Mutations in a minibinder designed against a Chitinophagaceae histidine phosphatase family protein

The target was a histidine phosphatase family protein from an unclassified member of the Chitinophagaceae; the sequence used may represent one domain of it. The site comprised a helical surface, neighbouring strands and loops, including the C-terminal tail.

Target sequence: MNFIICTALFLSTFFFTSCQSTNEIYIVRHAEKSAEPASDPHLTTDGKFRAEILKDILKDKKIKAIFSTEKNRTMETAAPLSRLLNIAVQYYRNDTLPGFLKTVAKLKKNSLIVGHSNTTVTMISSLRLPQTITYIPEDDYDNFFIIKVKNGRVLKLTETTYGTVSPKVK

Starting binder, 68 residues: QRLVRYRVVELRRTRDPKGRPLVHFVLEEEDDGGRWVRLGSSYYSPDAVASNPLKARIYRLARRALAQ

Computed backbone of the complex, before any changes:
């Protein structure tokens, strides 16, 4: 057996086994929705502005995957970033919750997930980490959840805001 | 429980598409190694009402930075 071959395999194996990965998953509820069409509302002007702000925040976060439910309001919230990065939106169904978030974490990709007020809370609550927000009111669109992932395992939930303040006074 | 440290940077006045006043700022969080990590851009309006204590803290930081 060649000593050089054994040394190279050892170094290659050692680098592979000591490689660490960290990434972030960003989770938002869909932006401000209109009343029309009633079955599948589009974003309002304010909602479209929020979607552009989301794009501007995330454009420098090395997003590699974008997920949405198949609703106008959620797809339109994801659309500005999807267009900017040329990353297709991957659809997910509510019946894959709460486990969907851990599935995304195993991808080891910086990701955006766009969901709904209740499903967003379901996803972050499934982590069983310290959590302040357990309910999102229907008029509250500015919550921003950041999941730190290491080696495919969730380590930390950060709860913050993005874009214009929501809900608005009156 | 570790205190989470936030700061506000890059504060400037701007407007939304309807011409309403907004304050743009960047919120940063201090990580365990003492490095400041950018959370992204946020916008504050003077009529903000915080729906939870976390938002109240964030909006208070933005109001204080604006008053400087």

All structures and outcomes here were computed, and each verdict rests on a predicted interface rather than a measured affinity. Every design was made from, and compared with, the current lead, meaning the best design up to that point. Mutations always refer to the binder, and target residues are identified as such. The starting binder, which could not be placed on the target with confidence, was the first lead.

1. Y59D, in the binder's helix, was predicted to weaken binding. It exchanged an aromatic ring for a short, negatively charged side chain. Neither version had a reliable binding position, so no particular contact could account for the difference.

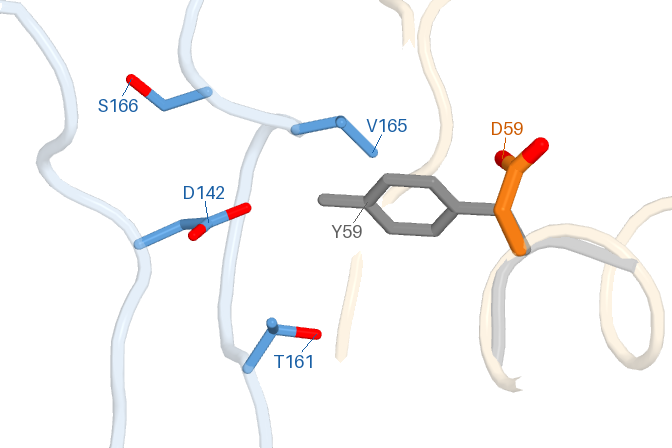
Close-up of Y59D with target D142, T161, V165 and S166, with the old side chain in gray, the new one in orange and target residues in blue. These views use one predicted model apiece and draw its polar contacts as dashes; the description keeps to bonds found in a majority of the models.

2. Y43Q, in the fourth strand, also weakened predicted binding. Glutamine offered less nonpolar surface than tyrosine, but with both complexes uncertain, the cause remained open.

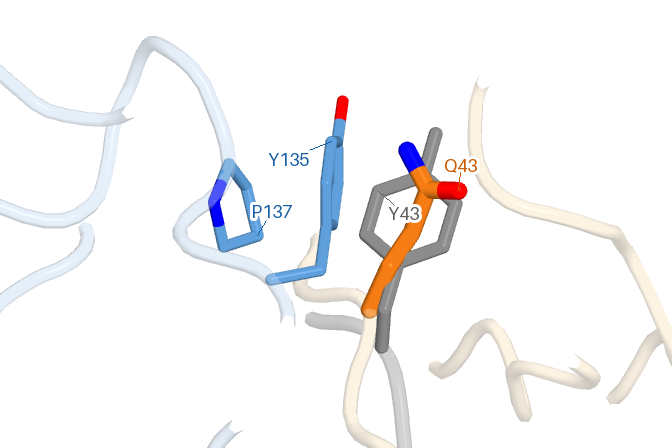
Y43Q with target Y135 and P137, the old binder overlaid on the new pose.

3. E29L and K55E together were predicted to weaken binding. The first removed a negative charge from the third strand, and the second reversed a positive charge in the helix. No dependable model of the interface emerged to explain the result.

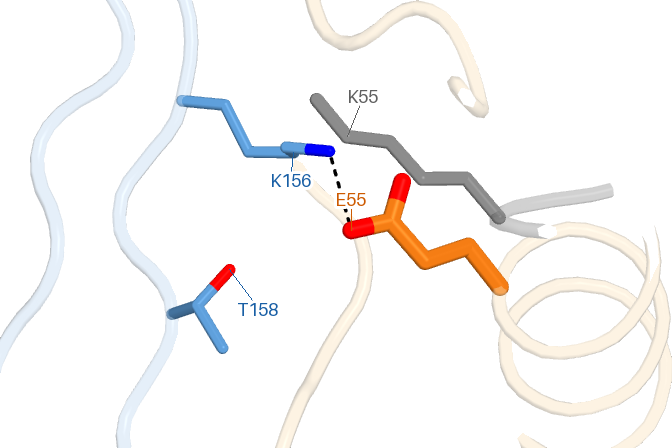
K55E with target K156 and T158, the old binder overlaid on the new pose.

4. L27T and G40H left predicted binding about the same. They placed a smaller, polar residue in the third strand and an imidazole ring in the fourth. The binder's position remained uncertain, and neither mutation was kept.

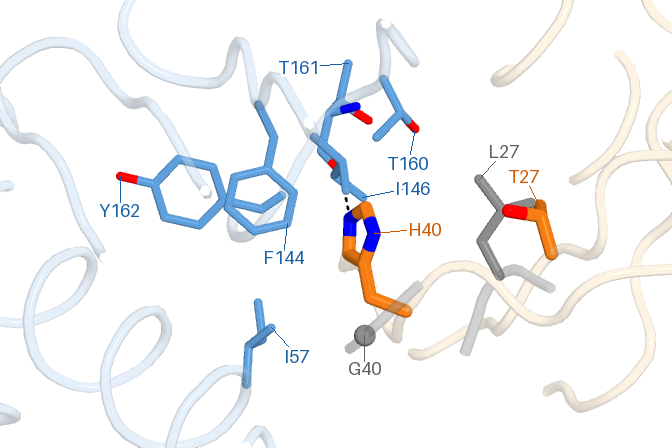
G40H and L27T with target I57, F144, I146, T160, T161 and Y162.

5. With K55Y, predicted binding weakened. A neutral aromatic ring replaced the lysine in the helix, again without a trustworthy placement from which to read contacts. The starting binder remained the current lead.

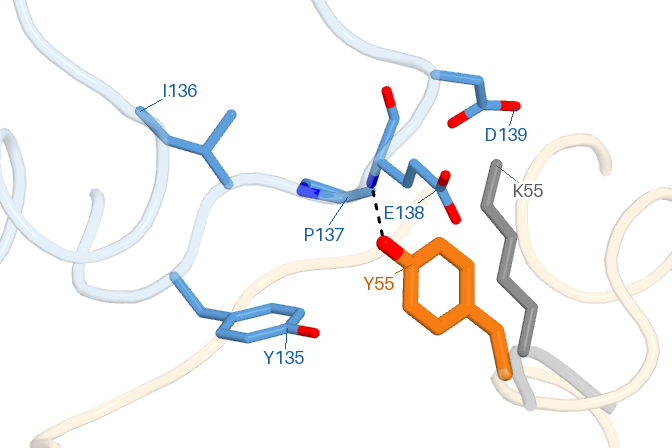
K55Y with target Y135, I136, P137, E138 and D139, the old binder overlaid on the new pose.

6. K18E and S41I were predicted to strengthen binding, and the binder now took a defined position. In the fourth strand, I41 packed against target D56 and I57 and formed a backbone-to-backbone hydrogen bond with target G163. Isoleucine suits a strand and offers nonpolar surface that serine lacks. E18, in a loop, lay near the like-charged target D46, normally an unfavorable arrangement. The contacts made I41 the more plausible contributor, although the mutations were not tested separately. Both passed into the new lead.

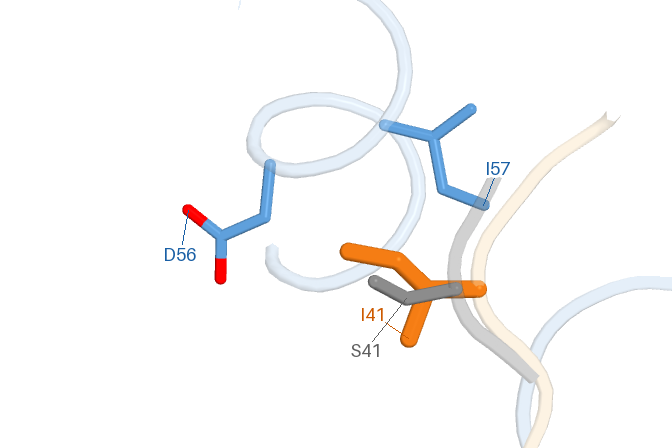
S41I with target D56 and I57.

7. Combining D16V, R20K and Y59L weakened predicted binding and left the placement uncertain. In the current lead, D16 only grazed target F49, while R20 formed a salt bridge with target D46 and sat near the like-charged target K168. Y59 hydrogen-bonded to target D142 and rested on target V165. Lysine preserved the charge at position 20, but leucine could not supply tyrosine's hydrogen bond. Any of the three mutations may have contributed.

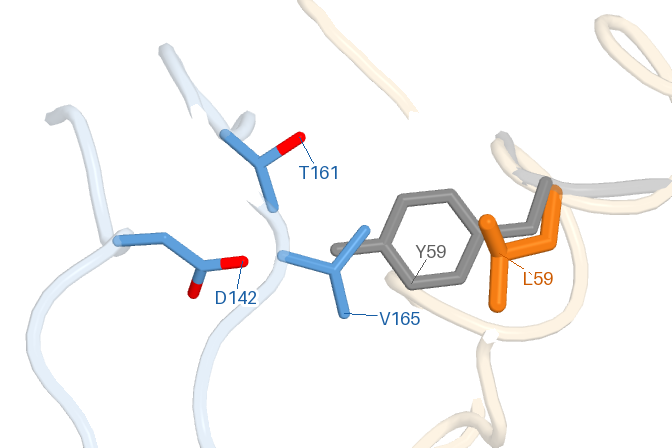
Y59L with target D142, T161 and V165.

8. N52I was predicted to weaken binding greatly. N52, in the loop before the helix, had packed against target I133, whereas the mutant had no reliable position. That contact did not explain the loss, since a nonpolar neighbour might be expected to suit isoleucine. Possibly the loop needed a backbone shape that asparagine adopts more easily than a β-branched residue.

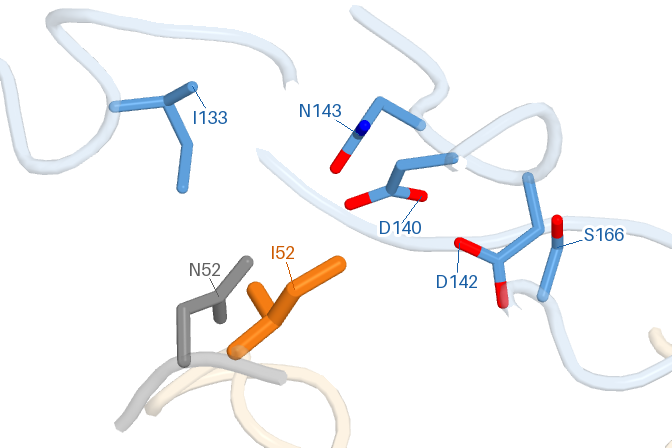
N52I with target I133, D140, D142, N143 and S166, the variant overlaid on the earlier design's pose.

9. Weaker binding was predicted for S51Y, in the same loop. S51 had hydrogen-bonded to target D140 and lain against target P167, and the tyrosine version could not be confidently positioned. The much larger side chain may have been hard to fit beside the target's tail.

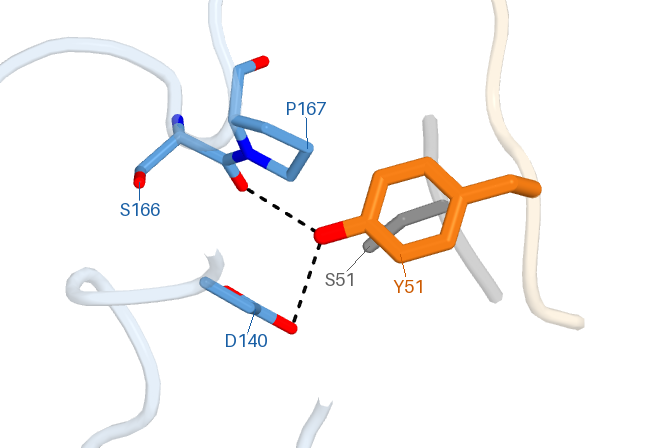
S51Y with target D140, S166 and P167.

10. E29K with I41P was predicted to weaken binding, and the defined placement was lost. E29 had formed a salt bridge with target K156, so lysine would bring two positive charges together. I41 had packed on target D56 and I57 and paired with the backbone of target G163; proline has less reach and tends to distort strands. Either mutation could have been responsible.

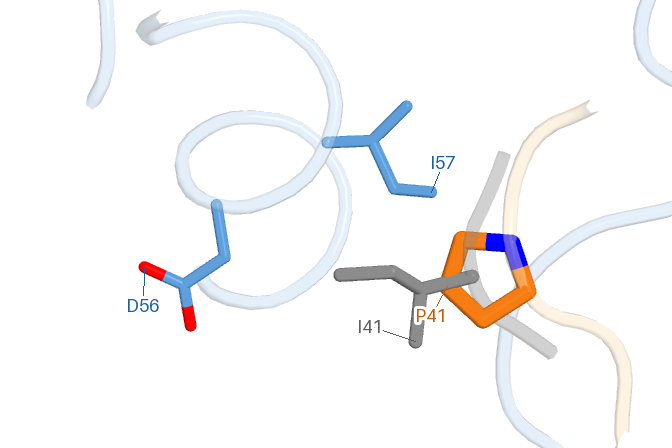
I41P with target D56 and I57.

11. P17Y, L22A and S42F together caused a large drop in predicted binding, leaving no dependable complex. In the current lead, P17 in a loop and L22 in the third strand both packed on target F49, and L22 also met target T164. S42 hydrogen-bonded to the backbone of target T161. Alanine reduced the available packing surface, and phenylalanine put a bulky ring in place of a hydrogen-bonding group, but the individual effects could not be separated.

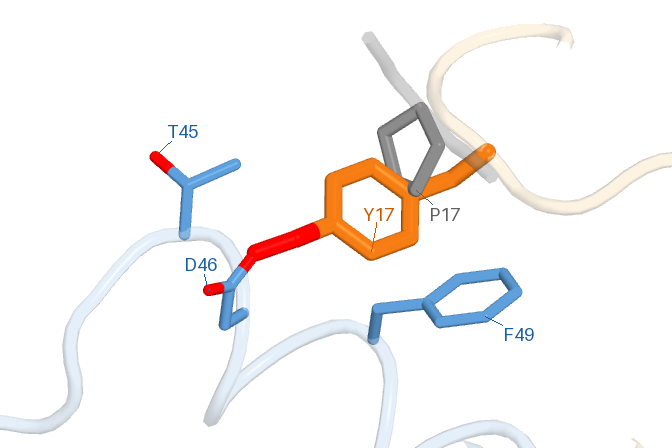
P17Y with target T45, D46 and F49.

12. The combination of Y44F, S51K and K55E weakened predicted binding and made the placement unreliable. Y44 had made only marginal contact with target V165, and S51 had met target D140 and P167. K55 had been more deeply engaged, forming salt bridges with target D140 and D142, packing on target D142 and T161, and hydrogen-bonding to the backbone of target S166. Glutamate facing two aspartates was a likely source of repulsion, though it was not tested alone.

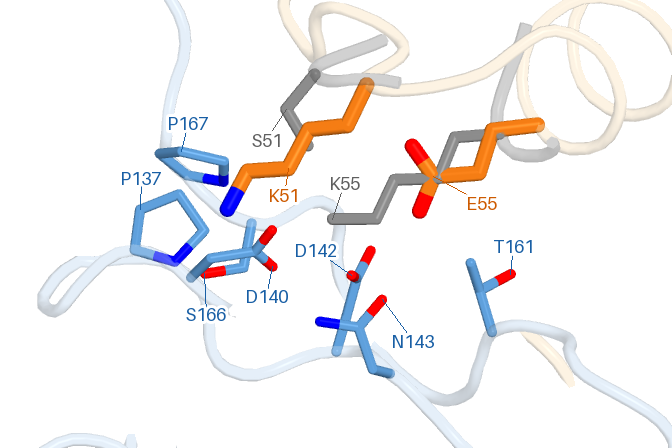
K55E and S51K with target P137, D140, D142, N143, T161, S166 and P167, the variant overlaid on the earlier design's pose.

13. P17G and R20Y were predicted to weaken binding. Glycine removed the ring that had packed on target F49 and probably loosened the loop, while tyrosine could not reproduce the salt bridge to target D46. The mutant's position was uncertain, and the lead from design 6 was retained.

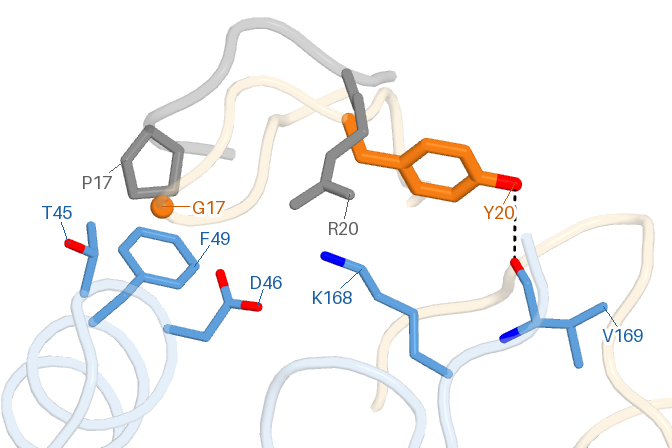
R20Y and P17G with target T45, D46, F49, K168 and V169.

14. S42N was predicted to strengthen binding greatly. Serine had hydrogen-bonded to the backbone of target T161, and asparagine also bonded to that residue. Elsewhere, L39 gained packing on target T158 and L54 on target I133. Three contacts disappeared: P17 with target F49, the R20 salt bridge with target D46, and the S51 hydrogen bond with target D140. The longer amide may have let the binder settle into a better position, in which those contacts were dispensable. This design became the current lead.

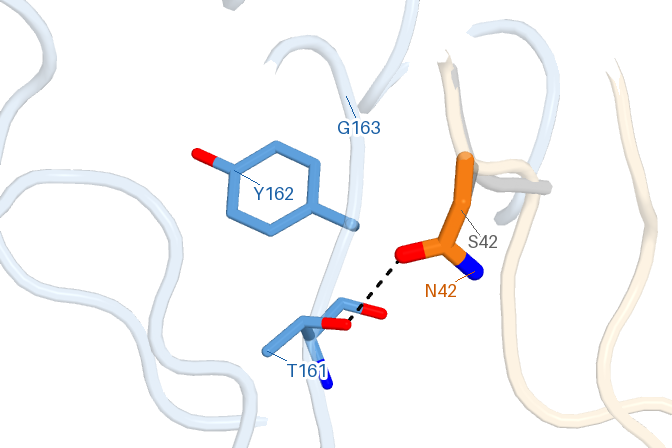
S42N with target T161, Y162 and G163.

15. R63D made little difference to predicted binding. Neither side chain at this helix position touched the target consistently, which probably explained why the charge reversal was tolerated. The hydrogen bond from S51 to target D140 reappeared without evident benefit, and R63 was kept.

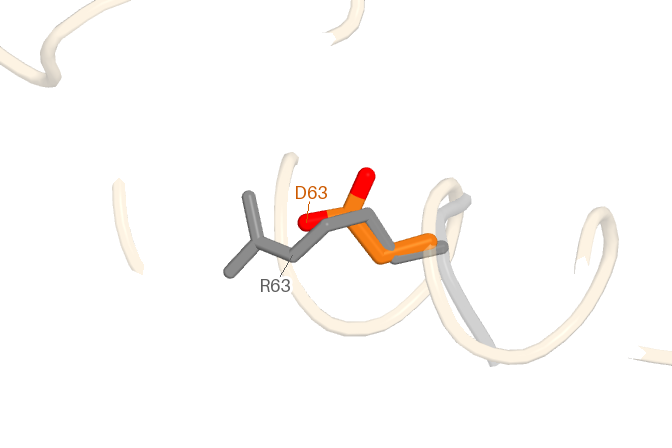
Close-up of R63D, with no target residue near enough to be drawn.

16. For I41P with N42S, predicted binding weakened sharply. P41 kept the packing on target I57 and the backbone bond with target G163 but no longer reached target D56. S42 still bonded to target T161, and S51 regained its bond to target D140. However, Y43 lost its backbone pairing with target V165, L54 lost contact with target I133, and I58 with target T161. The mutations thus appeared to unsettle both strand and helix. Because N42S reversed the gain of design 14, the loss could not be assigned to proline alone.

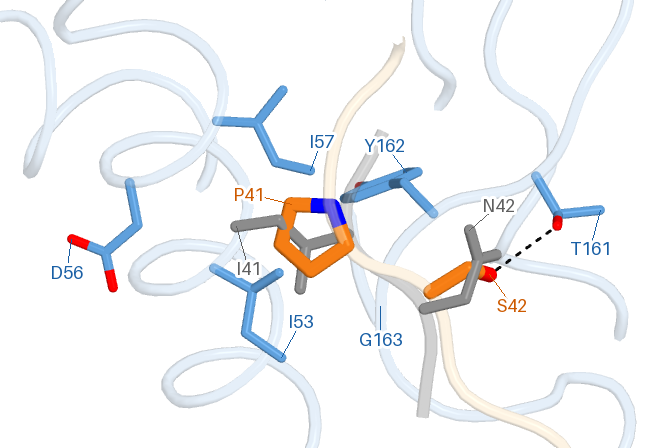
I41P and N42S with target I53, D56, I57, T161, Y162 and G163.

17. P17M, Y43L and D47A were together predicted to strengthen binding. M17 packed on target T45, where proline had no consistent contact. Like Y43, L43 packed on target I53, G163 and T164 and paired with the backbone of target G163 and V165, but it also met target F49, a suitable nonpolar partner. A47, like D47, only brushed target V169. I41 gained contact with target I53 and L54 with target T160, while L39 left target T158. Improved nonpolar packing was a plausible explanation, although no single mutation could be credited. All three were kept.

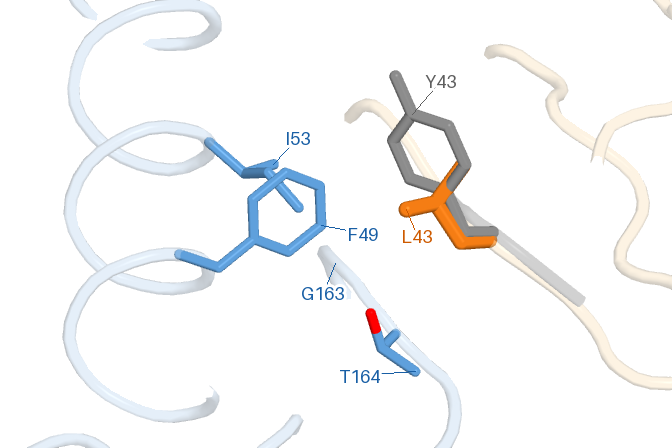
Y43L with target F49, I53, G163 and T164.

Design 17 was the best overall and carried P17M, K18E, S41I, S42N, Y43L and D47A. Its interface was modelled with confidence, and it was predicted to bind far more strongly than the starting binder.

Final binder: QRLVRYRVVELRRTRDMEGRPLVHFVLEEEDDGGRWVRLGINLYSPAAVASNPLKARIYRLARRALAQ

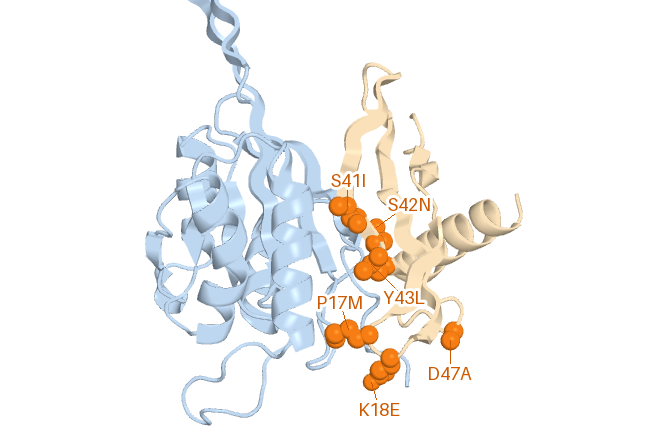
The whole final complex, with the target in pale blue, the binder in pale orange and side chains that differ from the start as orange spheres.

Overall, the predictions favored a binder whose fourth strand paired with the target backbone at G163 and V165. Aliphatic side chains at binder positions 41 and 43 covered target F49, I53 and I57, and between them asparagine at 42, bonded to target T161, was preferred to serine. Binder L39, L54 and I58 supplied nonpolar packing around target T160, with A48 and Y59 against target V165, N52 against target I133, and M17 against target T45. Charges were complementary: binder K55 faced target D140 and D142, and binder E29 faced target K156. Binder R20 and R38 added hydrogen bonds to target V169 and K61, respectively.

The clearest mutations to avoid, according to the predictions, were isoleucine at binder position 52 and tyrosine at 51. Designs with proline at 41, phenylalanine at 42 or reversed charge at 29 or 55 were also disfavored, although those mutations were only tested alongside others. Binder position 63, away from the interface, tolerated either charge.